Changing the side chains of a minibinder against a DUF6714 family protein

The target is a DUF6714 family protein from Pseudoalteromonas, possibly a single domain of it: MNKLALLDSLSYAFGSTKQPNCPLIDRPNLDWEDKEVIRILSGKSWEDFGIDVIKCCQVDLTAIVYRLAPAYFVYYLPSFMTLCLSNFDEIDVLSDSIFSVLSLNIQGGSEYESLFVKLSLNQKNTIRSFIKYFLHESQFDLEKEAKVADLVWERLS

The starting minibinder has 88 residues: MRVLERSKRAVLALLPNAFLIVFRVDDEPPYRLVLRTNNGDVLKRAASDDADELIDEARRVLRERGVDLGSEASRELFEVIDRIFYEG

The predicted pose of the binder on its target:
């Protein structure tokens, strides 16, 4: 699937997704990293979260992924995928952390997996198409991570 | 150690039980690093207005993590860091 078709698939598959009914960050004591993630994302839908938000971030970009509650990672996942497709060279290390979660190579991976299982077939198929795009059409240093993610999402489907 | 030059502003070094990000921001201090566990917890953070000071800190981090600073991977990493800090 080409990039434009994949972007359309993302909009269609995730267009009616509701915000989770939980805090953005599920930690008892928020540190400065947590506060920065809250600052840039609070009040934004997944559709509002774009490259302009990323450019305002004052911590390393992997913090966005690692600090979010798992339910909010899943809620923002279409934005993360859009950023990887449209702004790959501008989001630097964010892509590495996104694929770490899609590979279940993250602490609390069972919680992420339980949320992934509940996604619709269309949403799962869109995520699989995204993973395959980076496995086959992207040149850089995500092939190992994308291969692991492809196996994970084959199992979840 | 695996070195991933991710952008003109950031490089990632994958270590056995951690990863190091060395990066530049458009704010003061501009030169920054973070060392994280593989689950994303912060082990160390540093920032400086002096690029050479941040480079020295990155050397200390790698040395503390048992990395051979004479290795080809280390030389590659610091060439990338130099580009990020001095050519950006």

The target's site is largely helical and rich in acidic residues, including Glu33, Asp60, Asp92, Asp96, Asp141 and Glu145. The binder faces it with beta strands and their connecting loops. Every structure and every effect on binding here is computed, not measured. Each step alters the parent sequence, meaning the best binder so far.

How would you characterise the binding outcome of Leu4Tyr?

Result: Impaired binding is predicted. On the binder's first strand, Leu4 rests against target Asp141, and tyrosine does the same. New contacts appear elsewhere, but binder Arg2 loses its salt bridge to target Glu145, so the bulky ring may disturb a neighbouring charge pair.

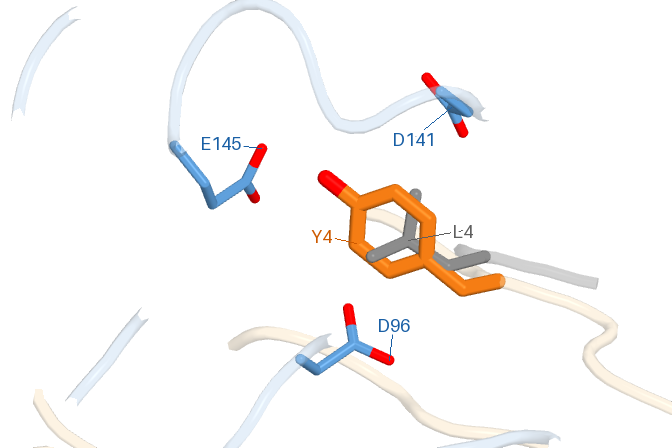
Leu4Tyr, with the old side chain in gray, the new one in orange, and target Asp96, Asp141 and Glu145 in blue. Throughout, dashed lines are the polar contacts of just the one model drawn; the description keeps to bonds found in a majority of the models.

How would Asn38Arg change the interaction with the target?

Result: It is predicted to weaken it greatly. Asn38, in a binder loop, only grazes target Tyr66 and Asn105. The variant cannot be placed reliably on the target, and such faint original contacts do not explain why.

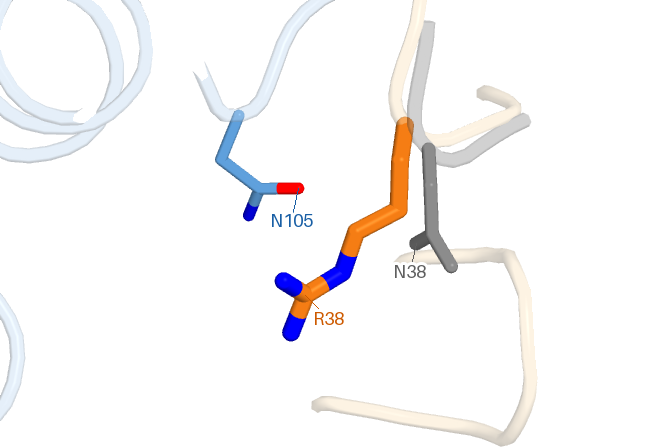
Asn38Arg, overlaid on the parent's pose, beside target Asn105.

If Ser7Thr went into the binder, would the complex be more or less stable?

Result: Much less stable, by prediction. Ser7 sits in a binder loop against target Asp92, and with threonine no dependable binding arrangement emerges. The hydroxyl is retained, which suggests that the added methyl branch suits this loop poorly.

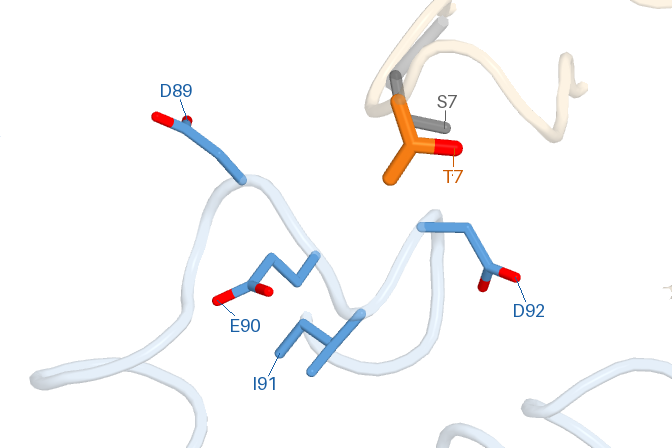
Ser7Thr with target Asp89, Glu90, Ile91 and Asp92.

What would you expect if Arg36Asp were applied to the binder?

Result: Expect far weaker binding. From the fourth strand, binder Arg36 forms salt bridges with target Glu33 and Asp60, hydrogen bonds to Thr62 and touches Ala63. The variant's placement is uncertain, plausibly because aspartate brings negative charge to the acids that arginine paired with.

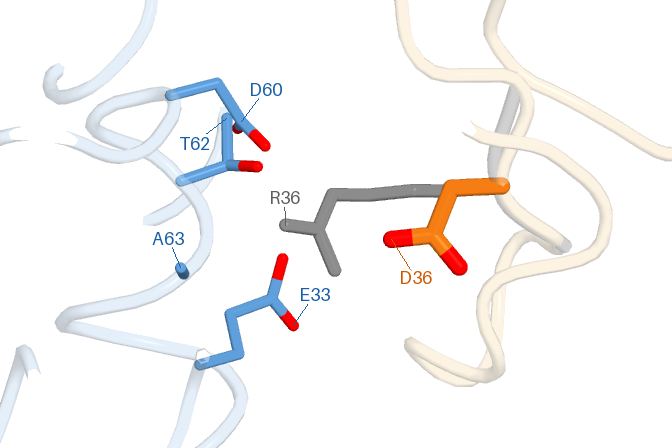
Arg36Asp, overlaid on the parent's pose, with target Glu33, Asp60, Thr62 and Ala63.

Does Ile21Asn + Arg36Asn weaken the interaction?

Result: Yes, the predicted interaction weakens sharply. Binder Ile21, on the third strand, lies against target Asp60, Thr62 and Val93. The asparagines remove both this hydrophobic side chain and the charge of Arg36, leaving no well-defined complex. Either loss could be responsible.

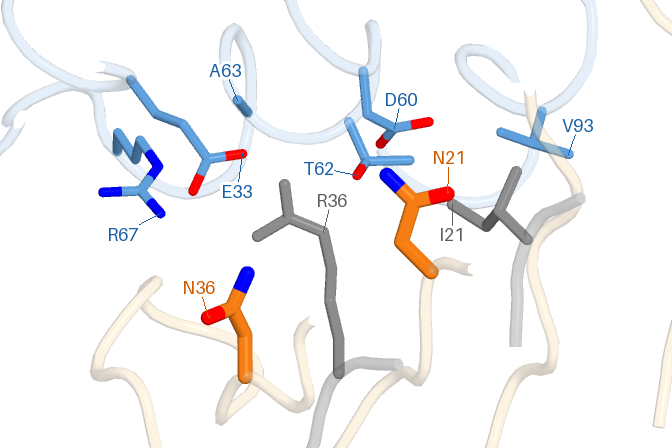
Ile21Asn + Arg36Asn with target Glu33, Asp60, Thr62, Ala63, Arg67 and Val93.

What is the binding outcome of Leu4Asn?

Result: Severely impaired binding is predicted. Leucine's contact with target Asp141 gives way to an uncertain fit for the whole binder. Asparagine offers less nonpolar surface, adds no charge and generally favors strands less, any of which might matter.

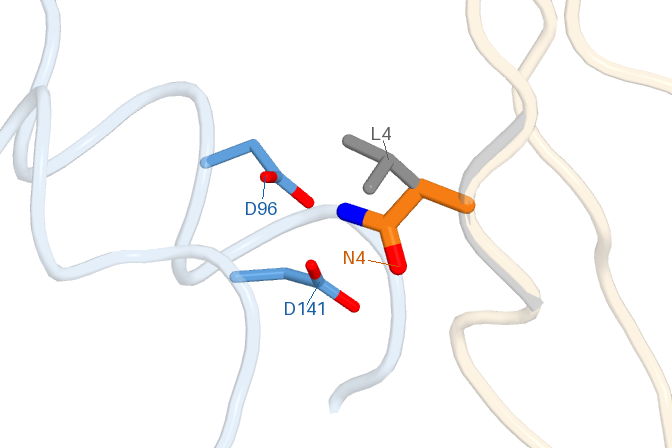
Leu4Asn, overlaid on the parent's pose, with target Asp96 and Asp141.

How would Ser7Thr + Phe23Val alter the interaction?

Result: It would weaken it greatly, according to the prediction. Binder Phe23, on the third strand, leans on target Asp60, which valine may be too short to reach. The variant finds no convincing position, but neither does Ser7Thr alone, so valine's own effect is unknown.

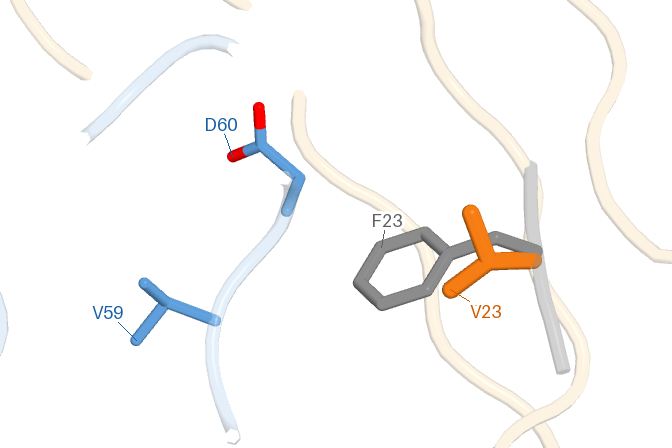
Phe23Val, overlaid on the parent's pose, with target Val59 and Asp60.

With Arg6Asn + Val42Lys, would the complex be more or less stable?

Result: The modelled complex is far less stable. Binder Arg6, on the first strand, pairs with target Asp96, lies along Asp92 and Val93, and hydrogen bonds to the Asp141 backbone. Val42, in a binder loop, merely brushes target Glu33 and Arg67. Losing arginine seems the likelier reason the variant cannot be positioned reliably, though the changes are not separated.

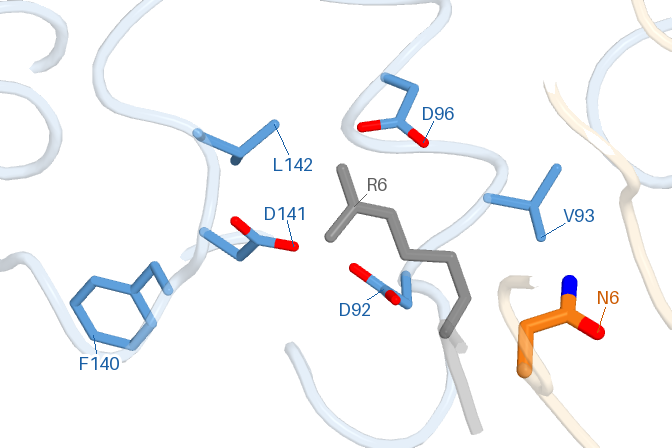
Arg6Asn with target Asp92, Val93, Asp96, Phe140, Asp141 and Leu142.

What would you expect from Phe23His?

Result: Expect weaker binding. Histidine touches target Asp60 just as phenylalanine does, so the contacts leave the decline unexplained. Perhaps the larger, more hydrophobic ring covers this surface better.

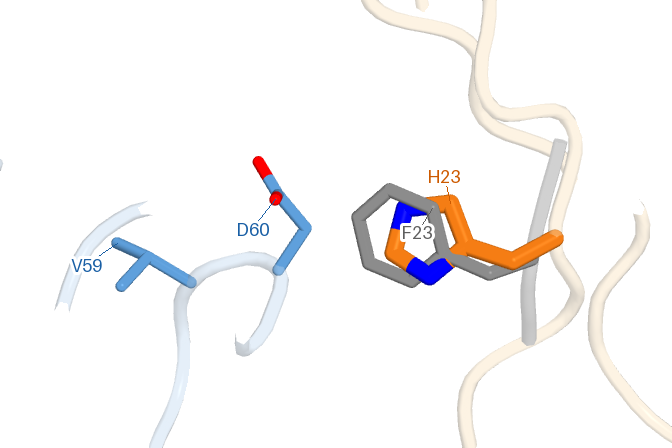
Phe23His with target Val59 and Asp60.

Does Arg2Lys + Ala10Arg weaken the interaction?

Result: Yes, predicted binding falls steeply. Binder Arg2, on the first strand, pairs with target Glu145 and hydrogen bonds to the Asp141 backbone. Binder Ala10, on the second, sits against target Asp92. Lysine might miss those bonds, or arginine might crowd alanine's space, but with both changed and no trustworthy complex, we cannot tell.

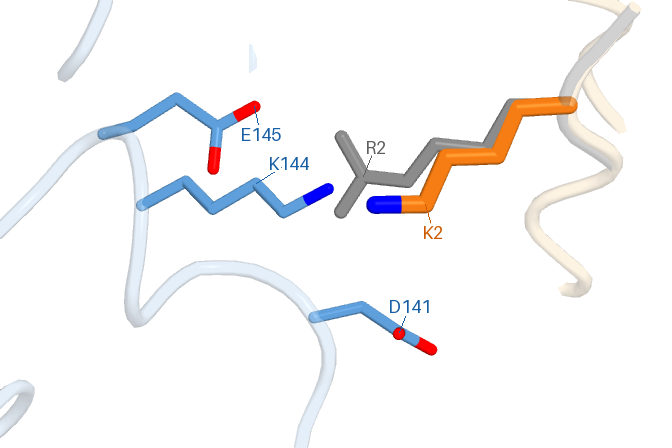
Arg2Lys, overlaid on the parent's pose, with target Asp141, Lys144 and Glu145.

How would you describe binding after Val34Met?

Result: Greatly impaired, by prediction. Binder Val34 meets target Asp60 from the fourth strand, and methionine leaves the binder's position unresolved. A compact, branched residue probably supports the strand and fits here better than a long, flexible one.

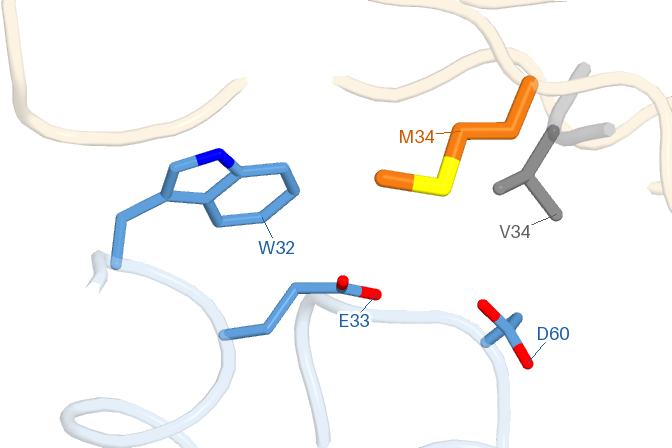
Val34Met with target Trp32, Glu33 and Asp60.

What would Leu12Ile do to the interaction?

Result: It is predicted to weaken it greatly. On the binder's second strand, Leu12 contacts target Asp96, while isoleucine reaches Val93 as well. The contacts do not account for the loss, a reminder that touching more of the target need not help. With no change kept so far, the starting design remains the parent sequence.

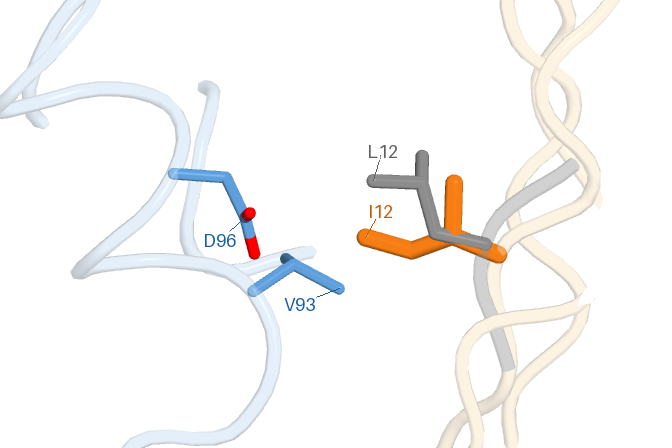
Leu12Ile with target Val93 and Asp96.

If Ser7Gly + Asp27Ala went in, would the complex be more or less stable?

Result: More stable, by prediction. Both changes lie in binder loops. Glycine gives up serine's contact with target Asp92 and only skims Asp89, while alanine loses aspartate's faint touch on target Gln58. Meanwhile, binder Arg6 gains contact with target Phe88. Glycine may let the loop settle, or removing a negative charge may help near an acidic surface, but neither change can be credited alone. Both enter the parent sequence.

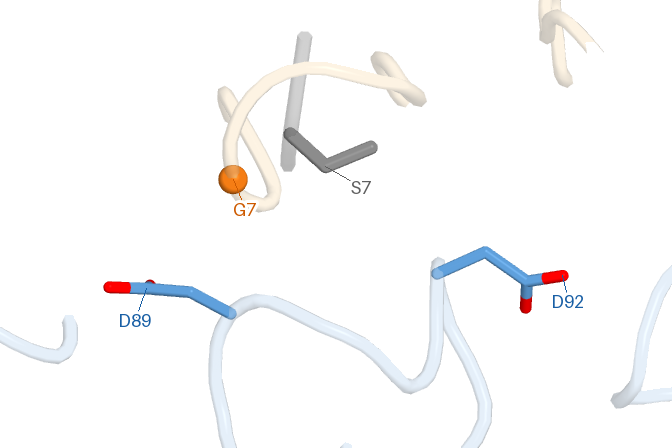
Ser7Gly with target Asp89 and Asp92.

What would you expect if Gly7Arg were applied to this parent sequence?

Result: Expect much weaker binding. Arginine reaches target Asp89 and Glu90 without forming a salt bridge. Binder Arg6 loses its contact with target Phe88 and its hydrogen bond to the Phe140 backbone, and binder Arg2 loses a salt bridge that the parent makes to target Asp141. Together with the threonine step, this suggests that position 7 needs to stay small. Glycine remains.

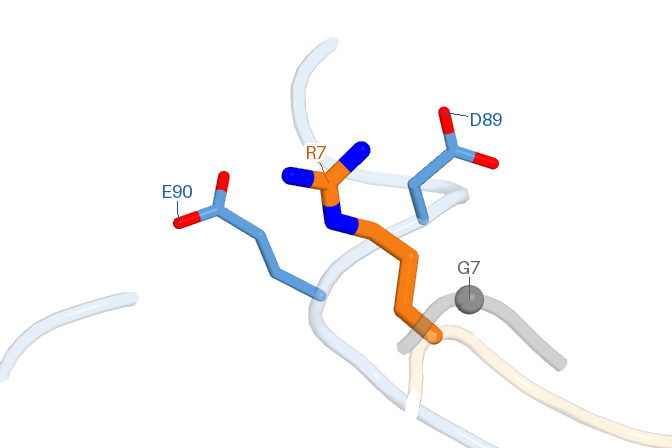
Gly7Arg with target Asp89 and Glu90.

Does Leu4Lys weaken the interaction?

Result: No, the predicted interaction tightens. Lysine keeps leucine's contact with target Asp141, adds a hydrogen bond to its backbone, and forms salt bridges with target Asp96 and Glu145. Its hydrocarbon stem apparently stands in for leucine, while its tip supplies the positive charge that tyrosine and asparagine lack. Lys4 joins the parent sequence.

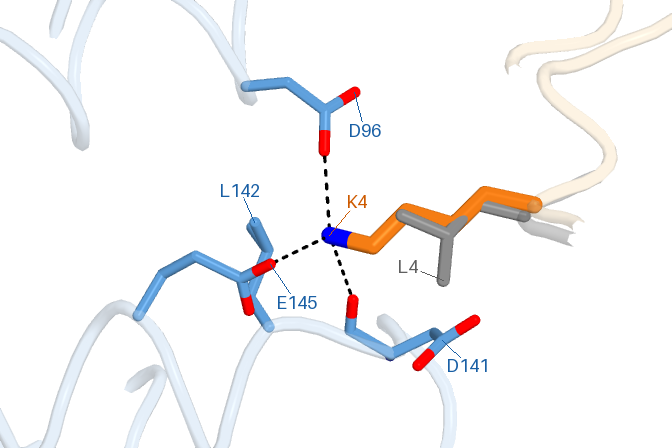
Leu4Lys with target Asp96, Asp141, Leu142 and Glu145.

How would you characterise the outcome of Arg2His?

Result: Improved binding is predicted. In the parent sequence, Arg2 forms salt bridges with target Asp141 and Glu145 but lies near the target's positive Lys144. Histidine trades all this for a hydrogen bond to Asp141. Elsewhere, binder Leu12 gains contact with target Val93, and binder Val25 and Ala27 with target Gln58. With binder Lys4 already pairing with Glu145, relief from repulsion may outweigh the lost bridges. The change is kept.

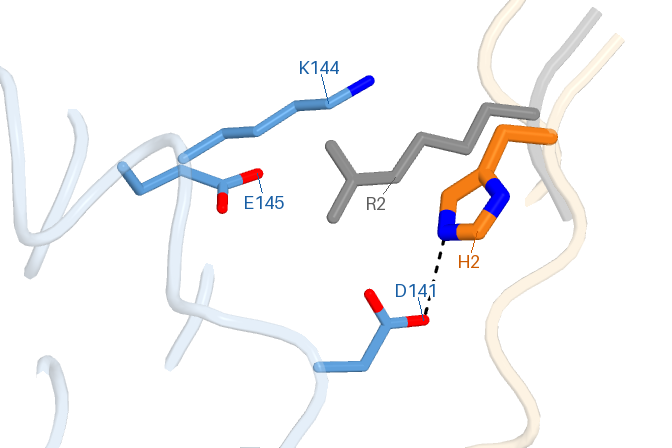
Arg2His with target Asp141, Lys144 and Glu145.

The best design, predicted to bind far better than the start, carries Arg2His + Leu4Lys + Ser7Gly + Asp27Ala: MHVKERGKRAVLALLPNAFLIVFRVDAEPPYRLVLRTNNGDVLKRAASDDADELIDEARRVLRERGVDLGSEASRELFEVIDRIFYEG

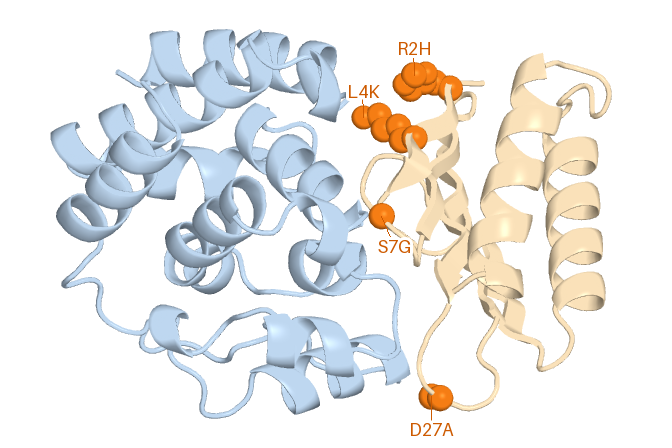
The final complex, with the target in pale blue, the binder in pale orange and the side chains that differ from the start as orange spheres.

What, then, does this target want? The predictions favor long, positive side chains placed where they can pair with its acids: binder Lys4 with target Asp96 and Glu145, binder Arg6 with target Asp96, and binder Arg36 with target Glu33 and Asp60. Near target Lys144, they prefer histidine to arginine at binder position 2, at least with Lys4 present. They also favor keeping the binder's hydrophobic Ile21, Phe23 and Val34 around target Asp60, retaining leucine at binder position 12, and combining Gly7 with Ala27 in the binder's loops.

They disfavor reversing the charge at binder position 36, enlarging positions 7 or 34, and placing tyrosine or asparagine at 4 or histidine at 23. Arginine at 7 or 38 also fares badly, so even on this acidic surface, added positive charge is expected to help only where it fits and finds a partner.